# Nanobody design against a bacterial DUF302 domain-containing protein

Target sequence: MISQEQAIGFSVELDEEFESVKEKVIEALKVEGFGVLTEIDVKATLKKKLDVDFHPYQILGACNPPLAYEALKIAPHVGLLLPCNVIVNQITDDRVNVSFIDPVLMMEVASEPALKGVAEDAKARLLRVMASLEGEVD

Starting nanobody, numbered sequentially along the chain: QVQLQESGGGLVEAGGSLRLSCLGSGLISDLLYIGWFRQAPGKEREFVASILLESDYINYADSVKGRFTISRDNAKNTVYLQMSSLKPEDTAVYYCAGSRSGGGFVWGQGTQVTVSS

The predicted pose of the binder on its target:
């Protein structure tokens, strides 16, 4: 039985090296107008703070300034949910998952229906980013 | 699994019209997004048009706005790209692609559109 669990985002898996995928993701985001404003190296942070060995896992805070500006004009407190997070997560030695927050779900959490158009534009752009990461045609 | 199949490509004169179809089969309820992309010889694949399936939010590349229209027929599990006022620079292989909620994209094999003068 395939049942759609409510997901907070959407993702793709790539058979590529982690650092190569991260570089591709950053460049693909740039093409769609997203700059990476923050990066969190979860593996390094957990090693430093807890002495725990974790796999490569990067959180990228991506911001499309025109869309963020429109969102903040509509609902100043939406900043609690910004920027759009993108995750690069090494699943196995040769498989990497790239996950994107769903901006439409962010709008639903904020209970701000006026954000619908901004959220849909952001989502469409992030889905185009994800499409550009696919190097293969099925 | 879900599969996508393009059809409707061909040779058409400049200024003409053509309708491409993207037929989904299998687990199509899993798709979040259907997009049309194209690749001309010697160029990178580029975005053409898309539709978010939950809301029917539609987006077009600037180069095709006003000339191309994306639409869907849920009863037939088909997304259409109506192309009008075709130009030689629209010549390309056209692909439809769908984003799955469980992750990843499924791509069709492509259909050739050739616009001659």

All structures and effects on binding here are a model's predictions, and none has been measured.

Step 1. It is through S101->D/G103->D that the binder is modified, and its predicted affinity falls. In CDR3, S101 has no steady contact and G103 only grazes target S11. The variant has no reliable pose, perhaps because two new carboxylates suit this acidic target poorly. The starting design remains the running best.

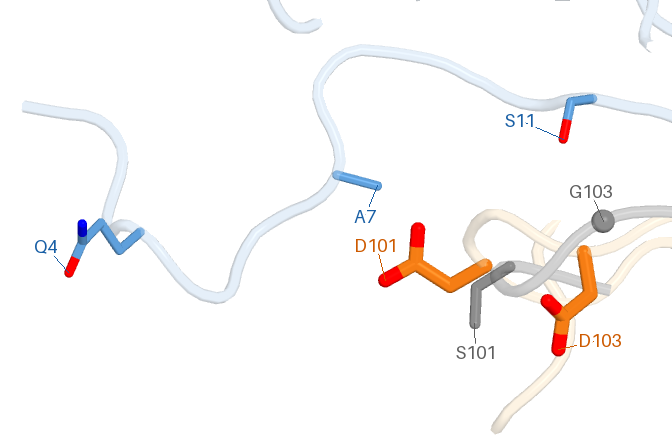
S101->D/G103->D near target Q4, A7 and S11, with old side chains gray, new ones orange and target residues blue. Dashes in these pictures mark polar contacts in a single prediction; the text follows the consensus of the predictions, so the two can differ.

Step 2. Carrying L32->F/L52->Y/V106->I, the binder is predicted to attach far less firmly. L32 in CDR1 brushes target F10, L52 in CDR2 rests against target E120 and K123, and V106 makes no lasting contact. The larger rings may crowd the interface, but the model cannot place the variant, which is dropped.

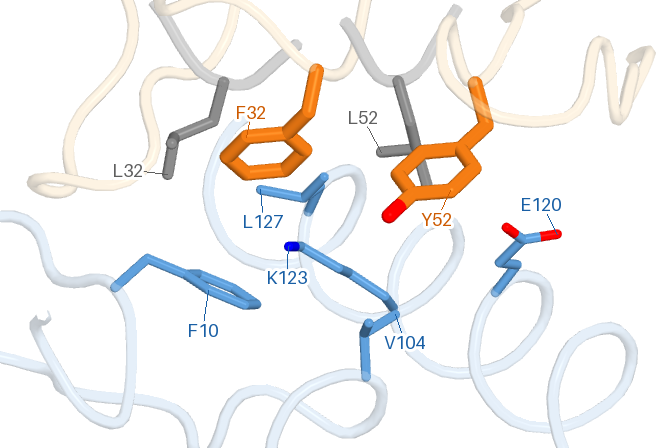
L52->Y/L32->F with target F10, E120, K123 and L127.

Step 3. The Y33->H/L52->R form is expected to grip the target far less tightly. Y33 in CDR1 covers target L127, while L52 lies along target E120 and K123. More polar replacements plausibly weaken this packing. No dependable pose emerges, and neither change is kept.

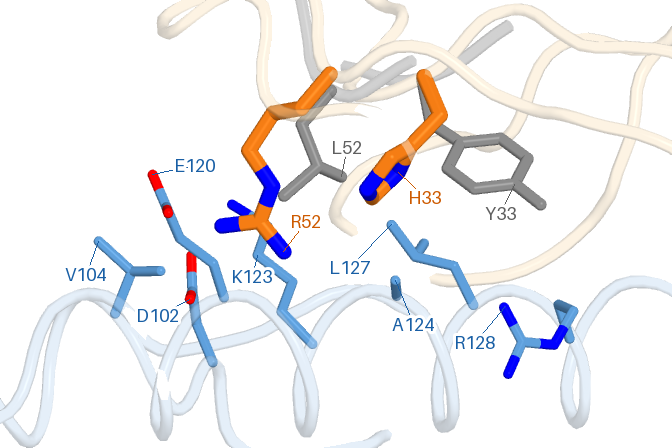
Y33->H/L52->R, overlaid on the earlier pose, with target E120, K123 and L127.

Step 4. Here is the prediction for Y57->N/N59->I: binding is sharply down. In CDR2, Y57 lies across target E120 and D121, and N59 just reaches target R128. Asparagine probably cannot replace the ring's broad surface, though the variant's placement is too uncertain to tell. It is set aside.

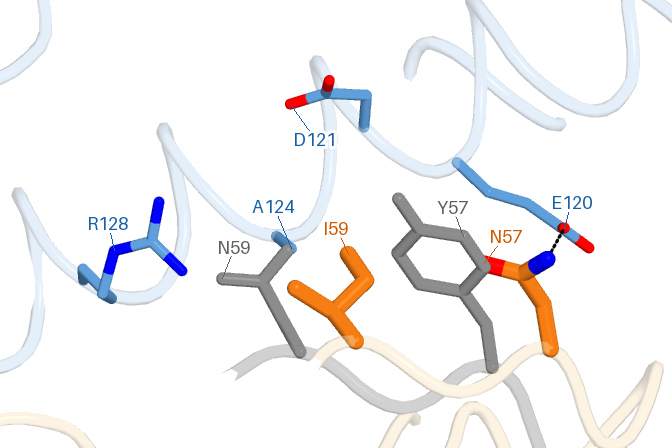
Y57->N/N59->I with target E120, D121, A124 and R128.

Step 5. Y57->R/G104->L/F105->W, applied to this binder, yields a much looser binder in the model. Besides replacing the Y57 ring, it enlarges two CDR3 residues: G104, whose backbone hydrogen-bonds to that of target S11, and F105, which sits against target M130, A131 and E134. The bulk may not fit. The variant finds no trustworthy pose and is discarded.

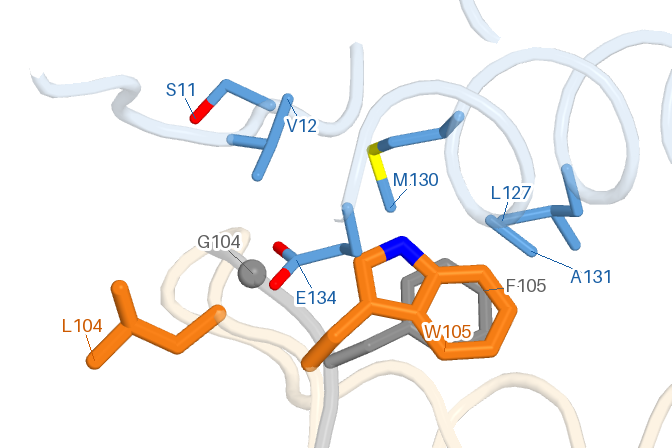
F105->W/G104->L, overlaid on the earlier pose, with target S11, M130, A131 and E134.

Step 6. In the event of Y33->N/S101->A, predicted affinity increases. N33 still packs against target L127, but the pose shifts. A101 and G103 take over from G104 in backbone bonding to target S11. Binder L32 settles onto target F10 and L127, while F105 loses its packing against target M130 and E134. Either change could be responsible, and both enter the running best.

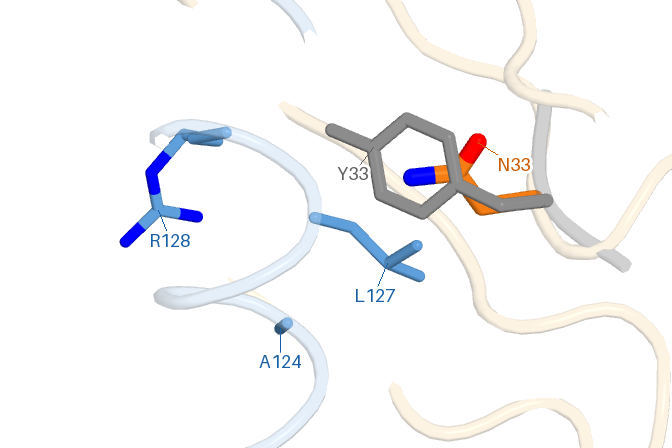
Y33->N with target A124, L127 and R128.

Step 7. It is through S50->D/F105->L that the binder is modified, and its computed affinity falls steeply. S50 in CDR2 skims target R128, and F105 rests on target A131 with a hydrogen bond to target E134. The variant cannot be placed reliably, so contacts offer no explanation. The step 6 design stands.

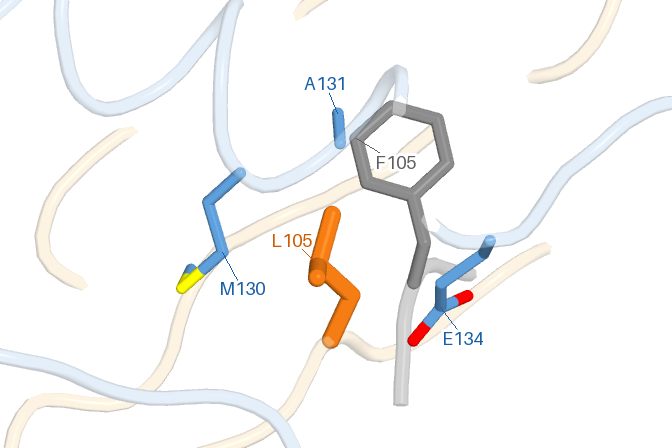
F105->L with target M130, A131 and E134.

Step 8. Carrying N33->Y/S50->D/F105->L, the binder is predicted to attach more firmly, and this becomes the running best. D50 forms a salt bridge with target R128, L105 fits against target M130 and A131, and Y33 covers target L127. The pose shifts: binder G102 and G104 make backbone bonds to target G9 and S11, and framework F37 meets target A131. Binder L32 loses its packing, and binder E54 its salt bridge to target K123. Only position 33 differs from step 7, so the other two changes appear to need the tyrosine, perhaps to seat the binder.

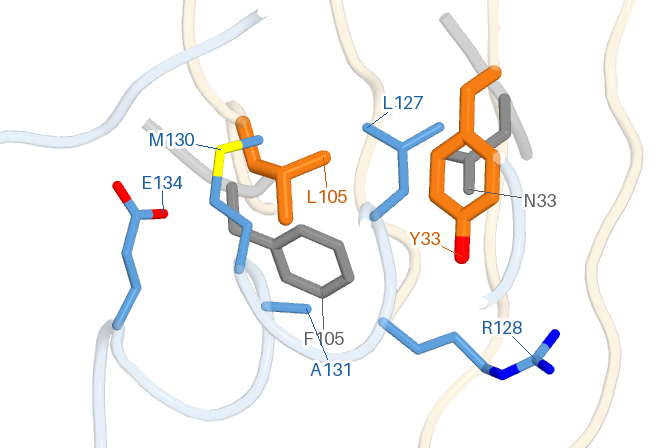
F105->L/N33->Y with target L127, R128, M130, A131 and E134.

Step 9. The S55->V/S99->G/G102->D form is expected to grip far less tightly and is dropped. Valine lacks the hydroxyl with which S55 in CDR2 can hydrogen-bond to target E120. In CDR3, S99 lightly touches target L127 and M130, and G102 bonds to the backbone of target G9. With no credible new pose, a lost bond or a disturbed loop is only a guess.

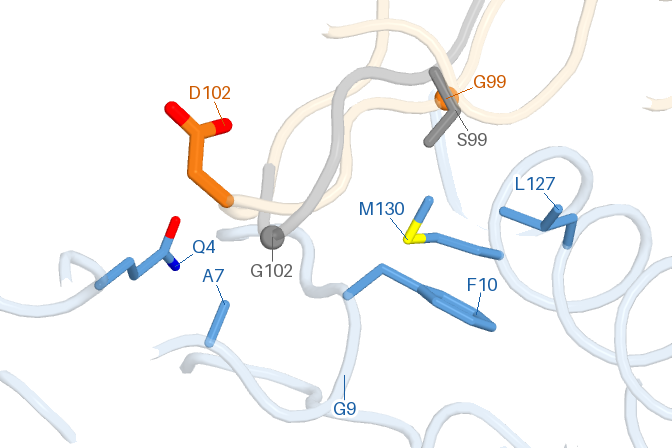
G102->D/S99->G, overlaid on the earlier pose, with target G9, F10, L127 and M130.

Step 10. Here is the prediction for N59->Y/G103->H: binding is far down. Y59 packs against target R128, which N59 only brushed. H103 grazes target F10 and S11, as glycine did, and now M130 too, while binder W107 gains target V137. These added contacts do not explain the loss. The step 8 design stays.

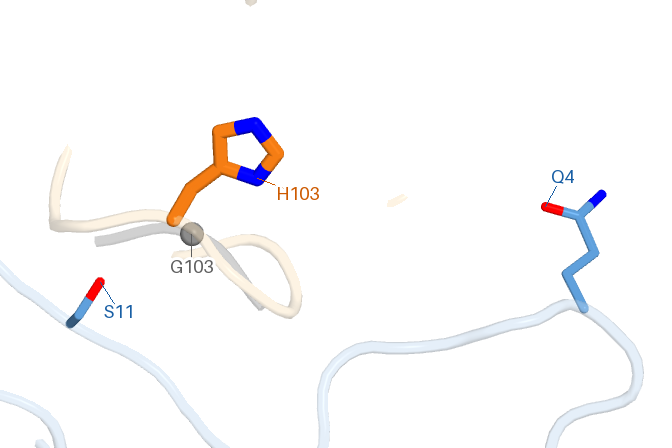
G103->H with target Q4 and S11.

Step 11. D50->V/Y57->D, applied to this binder, yields a far looser predicted binder, which is not kept. Valine cannot maintain the salt bridge to target R128, and aspartate replaces a ring with negative charge beside target E120 and D121. Either could account for the lack of a settled pose.

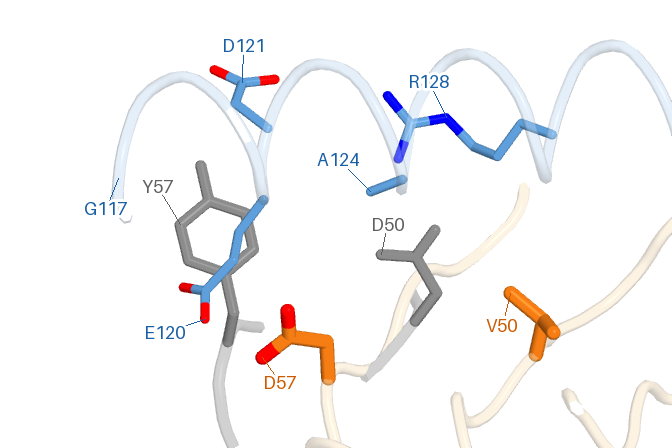
Y57->D/D50->V with target E120, D121 and R128.

Step 12. In the event of Y57->R/G104->R, affinity is expected to decrease. R57 preserves the packing on target E120 and D121 and adds a salt bridge to D121. R104, however, merely grazes target S11, without glycine's backbone bond. That loss may outweigh the new charge pair, although the two effects are not separated. Neither change is retained.

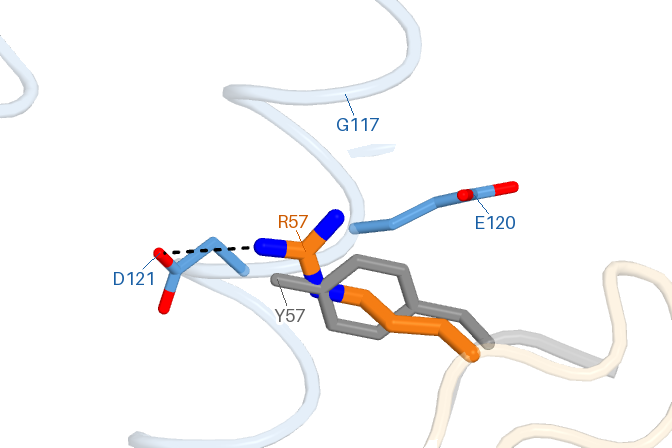
Y57->R with target G117, E120 and D121.

Step 13. It is through S99->A/A101->N that the binder is modified, and its predicted affinity rises. Like serine, A99 only skims target L127 and M130, while N101 just reaches target A7, where alanine had no steady partner. Binder L32 returns to target L127, and G102 loses its bond to target G9. The added hydrophobic packing may help, but neither change can be credited alone. This is the new running best.

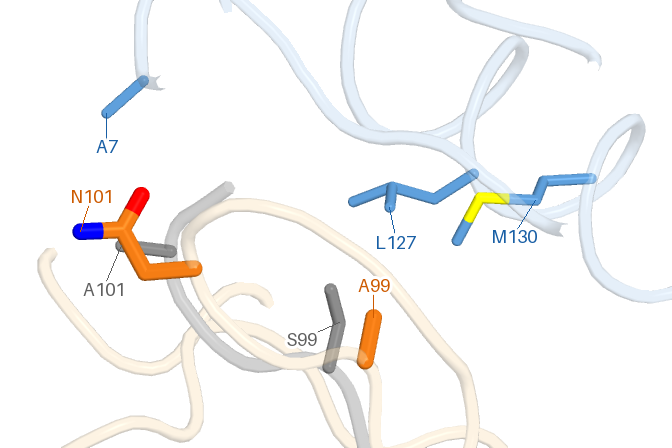
A101->N/S99->A with target A7, L127 and M130.

Step 14. Carrying Y33->R/S55->A, the binder is predicted to attach far less firmly. Arginine puts positive charge where the ring covered hydrophobic target L127, near target R128, and alanine gives up the hydrogen bond to target E120. Both seem costly, and no reliable pose is found. The step 13 design stays.

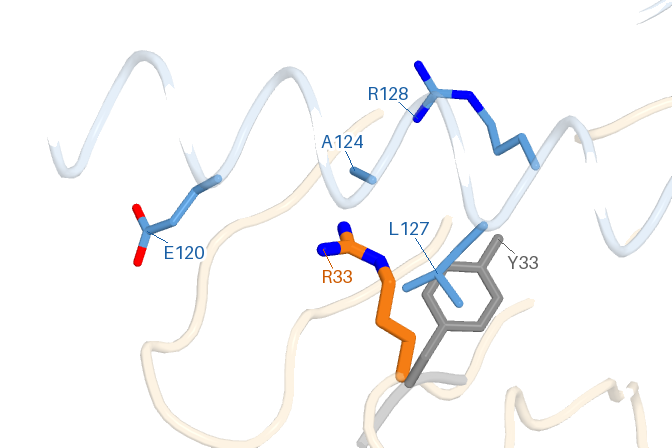
Y33->R, overlaid on the earlier pose, with target E120, L127 and R128.

Step 15. The L52->G/G103->R/G104->M form grips far less tightly in the model and is discarded. Glycine removes the side chain lying against target E120, K123 and A124, while two long side chains enter the CDR3 stretch beside target F10 and S11. The pose is uncertain, so a cavity and crowding are both possible causes.

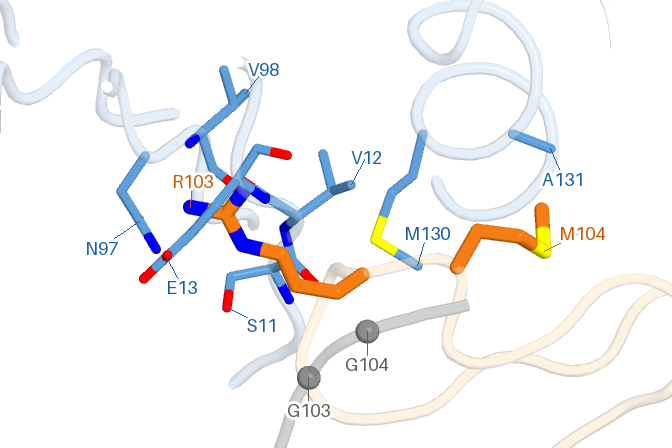
G103->R/G104->M, overlaid on the earlier pose, with target S11, V12, E13 and M130.

Step 16. Here is the prediction for Y33->M/G104->N: binding is sharply down. M33 still packs on target L127, but N104 loses the backbone bond to target S11 and only brushes target E13 and E134. Framework F37 loses target A131, and framework R45 its bonds to the backbone of target A131 and E134. New contacts from binder L32 and N101 around target G9 and F10 apparently do not compensate. The variant is dropped.

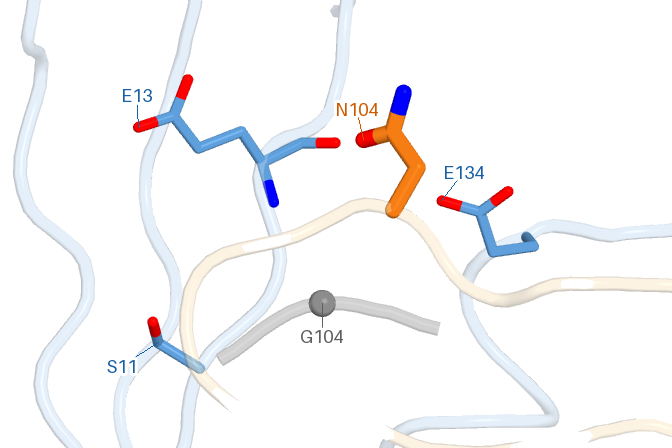
G104->N with target S11, E13 and E134.

The best design overall comes from step 13 and differs from the start by S50->D/S99->A/S101->N/F105->L. It has a confidently modelled interface and is predicted to bind far better.

Final sequence: QVQLQESGGGLVEAGGSLRLSCLGSGLISDLLYIGWFRQAPGKEREFVADILLESDYINYADSVKGRFTISRDNAKNTVYLQMSSLKPEDTAVYYCAGARNGGGLVWGQGTQVTVSS

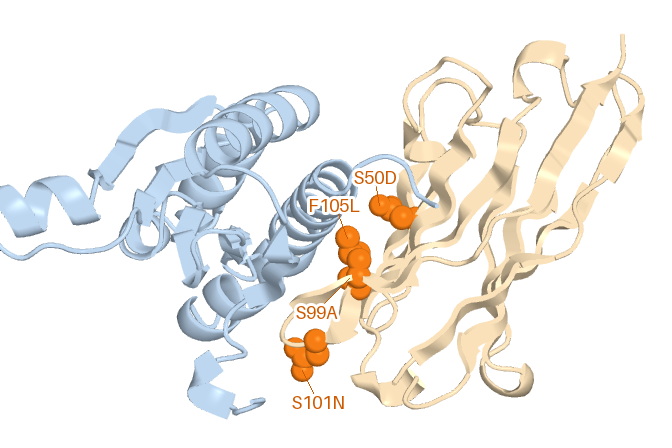
The final complex, with the target pale blue, the binder pale orange and side chains differing from the start as orange spheres.

The predictions favor a binder that covers the target helix from E120 to A131 and bonds to the neighboring strand at S11. Along the helix, they favor leucine at binder 32 and tyrosine at 33 over target L127, aspartate at 50 opposite target R128, and leucine at 105 against target M130 and A131. Around target E120, they favor keeping binder L52 and Y57 for packing and S55 for its hydrogen bond. The framework contributes too: F47 lies on target R128, F37 and W107 on target A131, and Y95 and W107 on target V137, while R45 bonds to the backbone at the helix end.

The predictions argue against replacing binder G102, G103 or G104, stripping the side chain from 52, or placing acid at 57. Glycine at 104 probably lets CDR3 approach target S11 closely. Because changes always came in groups, these preferences are largely inferred, and they depend on context: D50 and L105 improve predicted binding alongside Y33, but worsen it greatly alongside N33.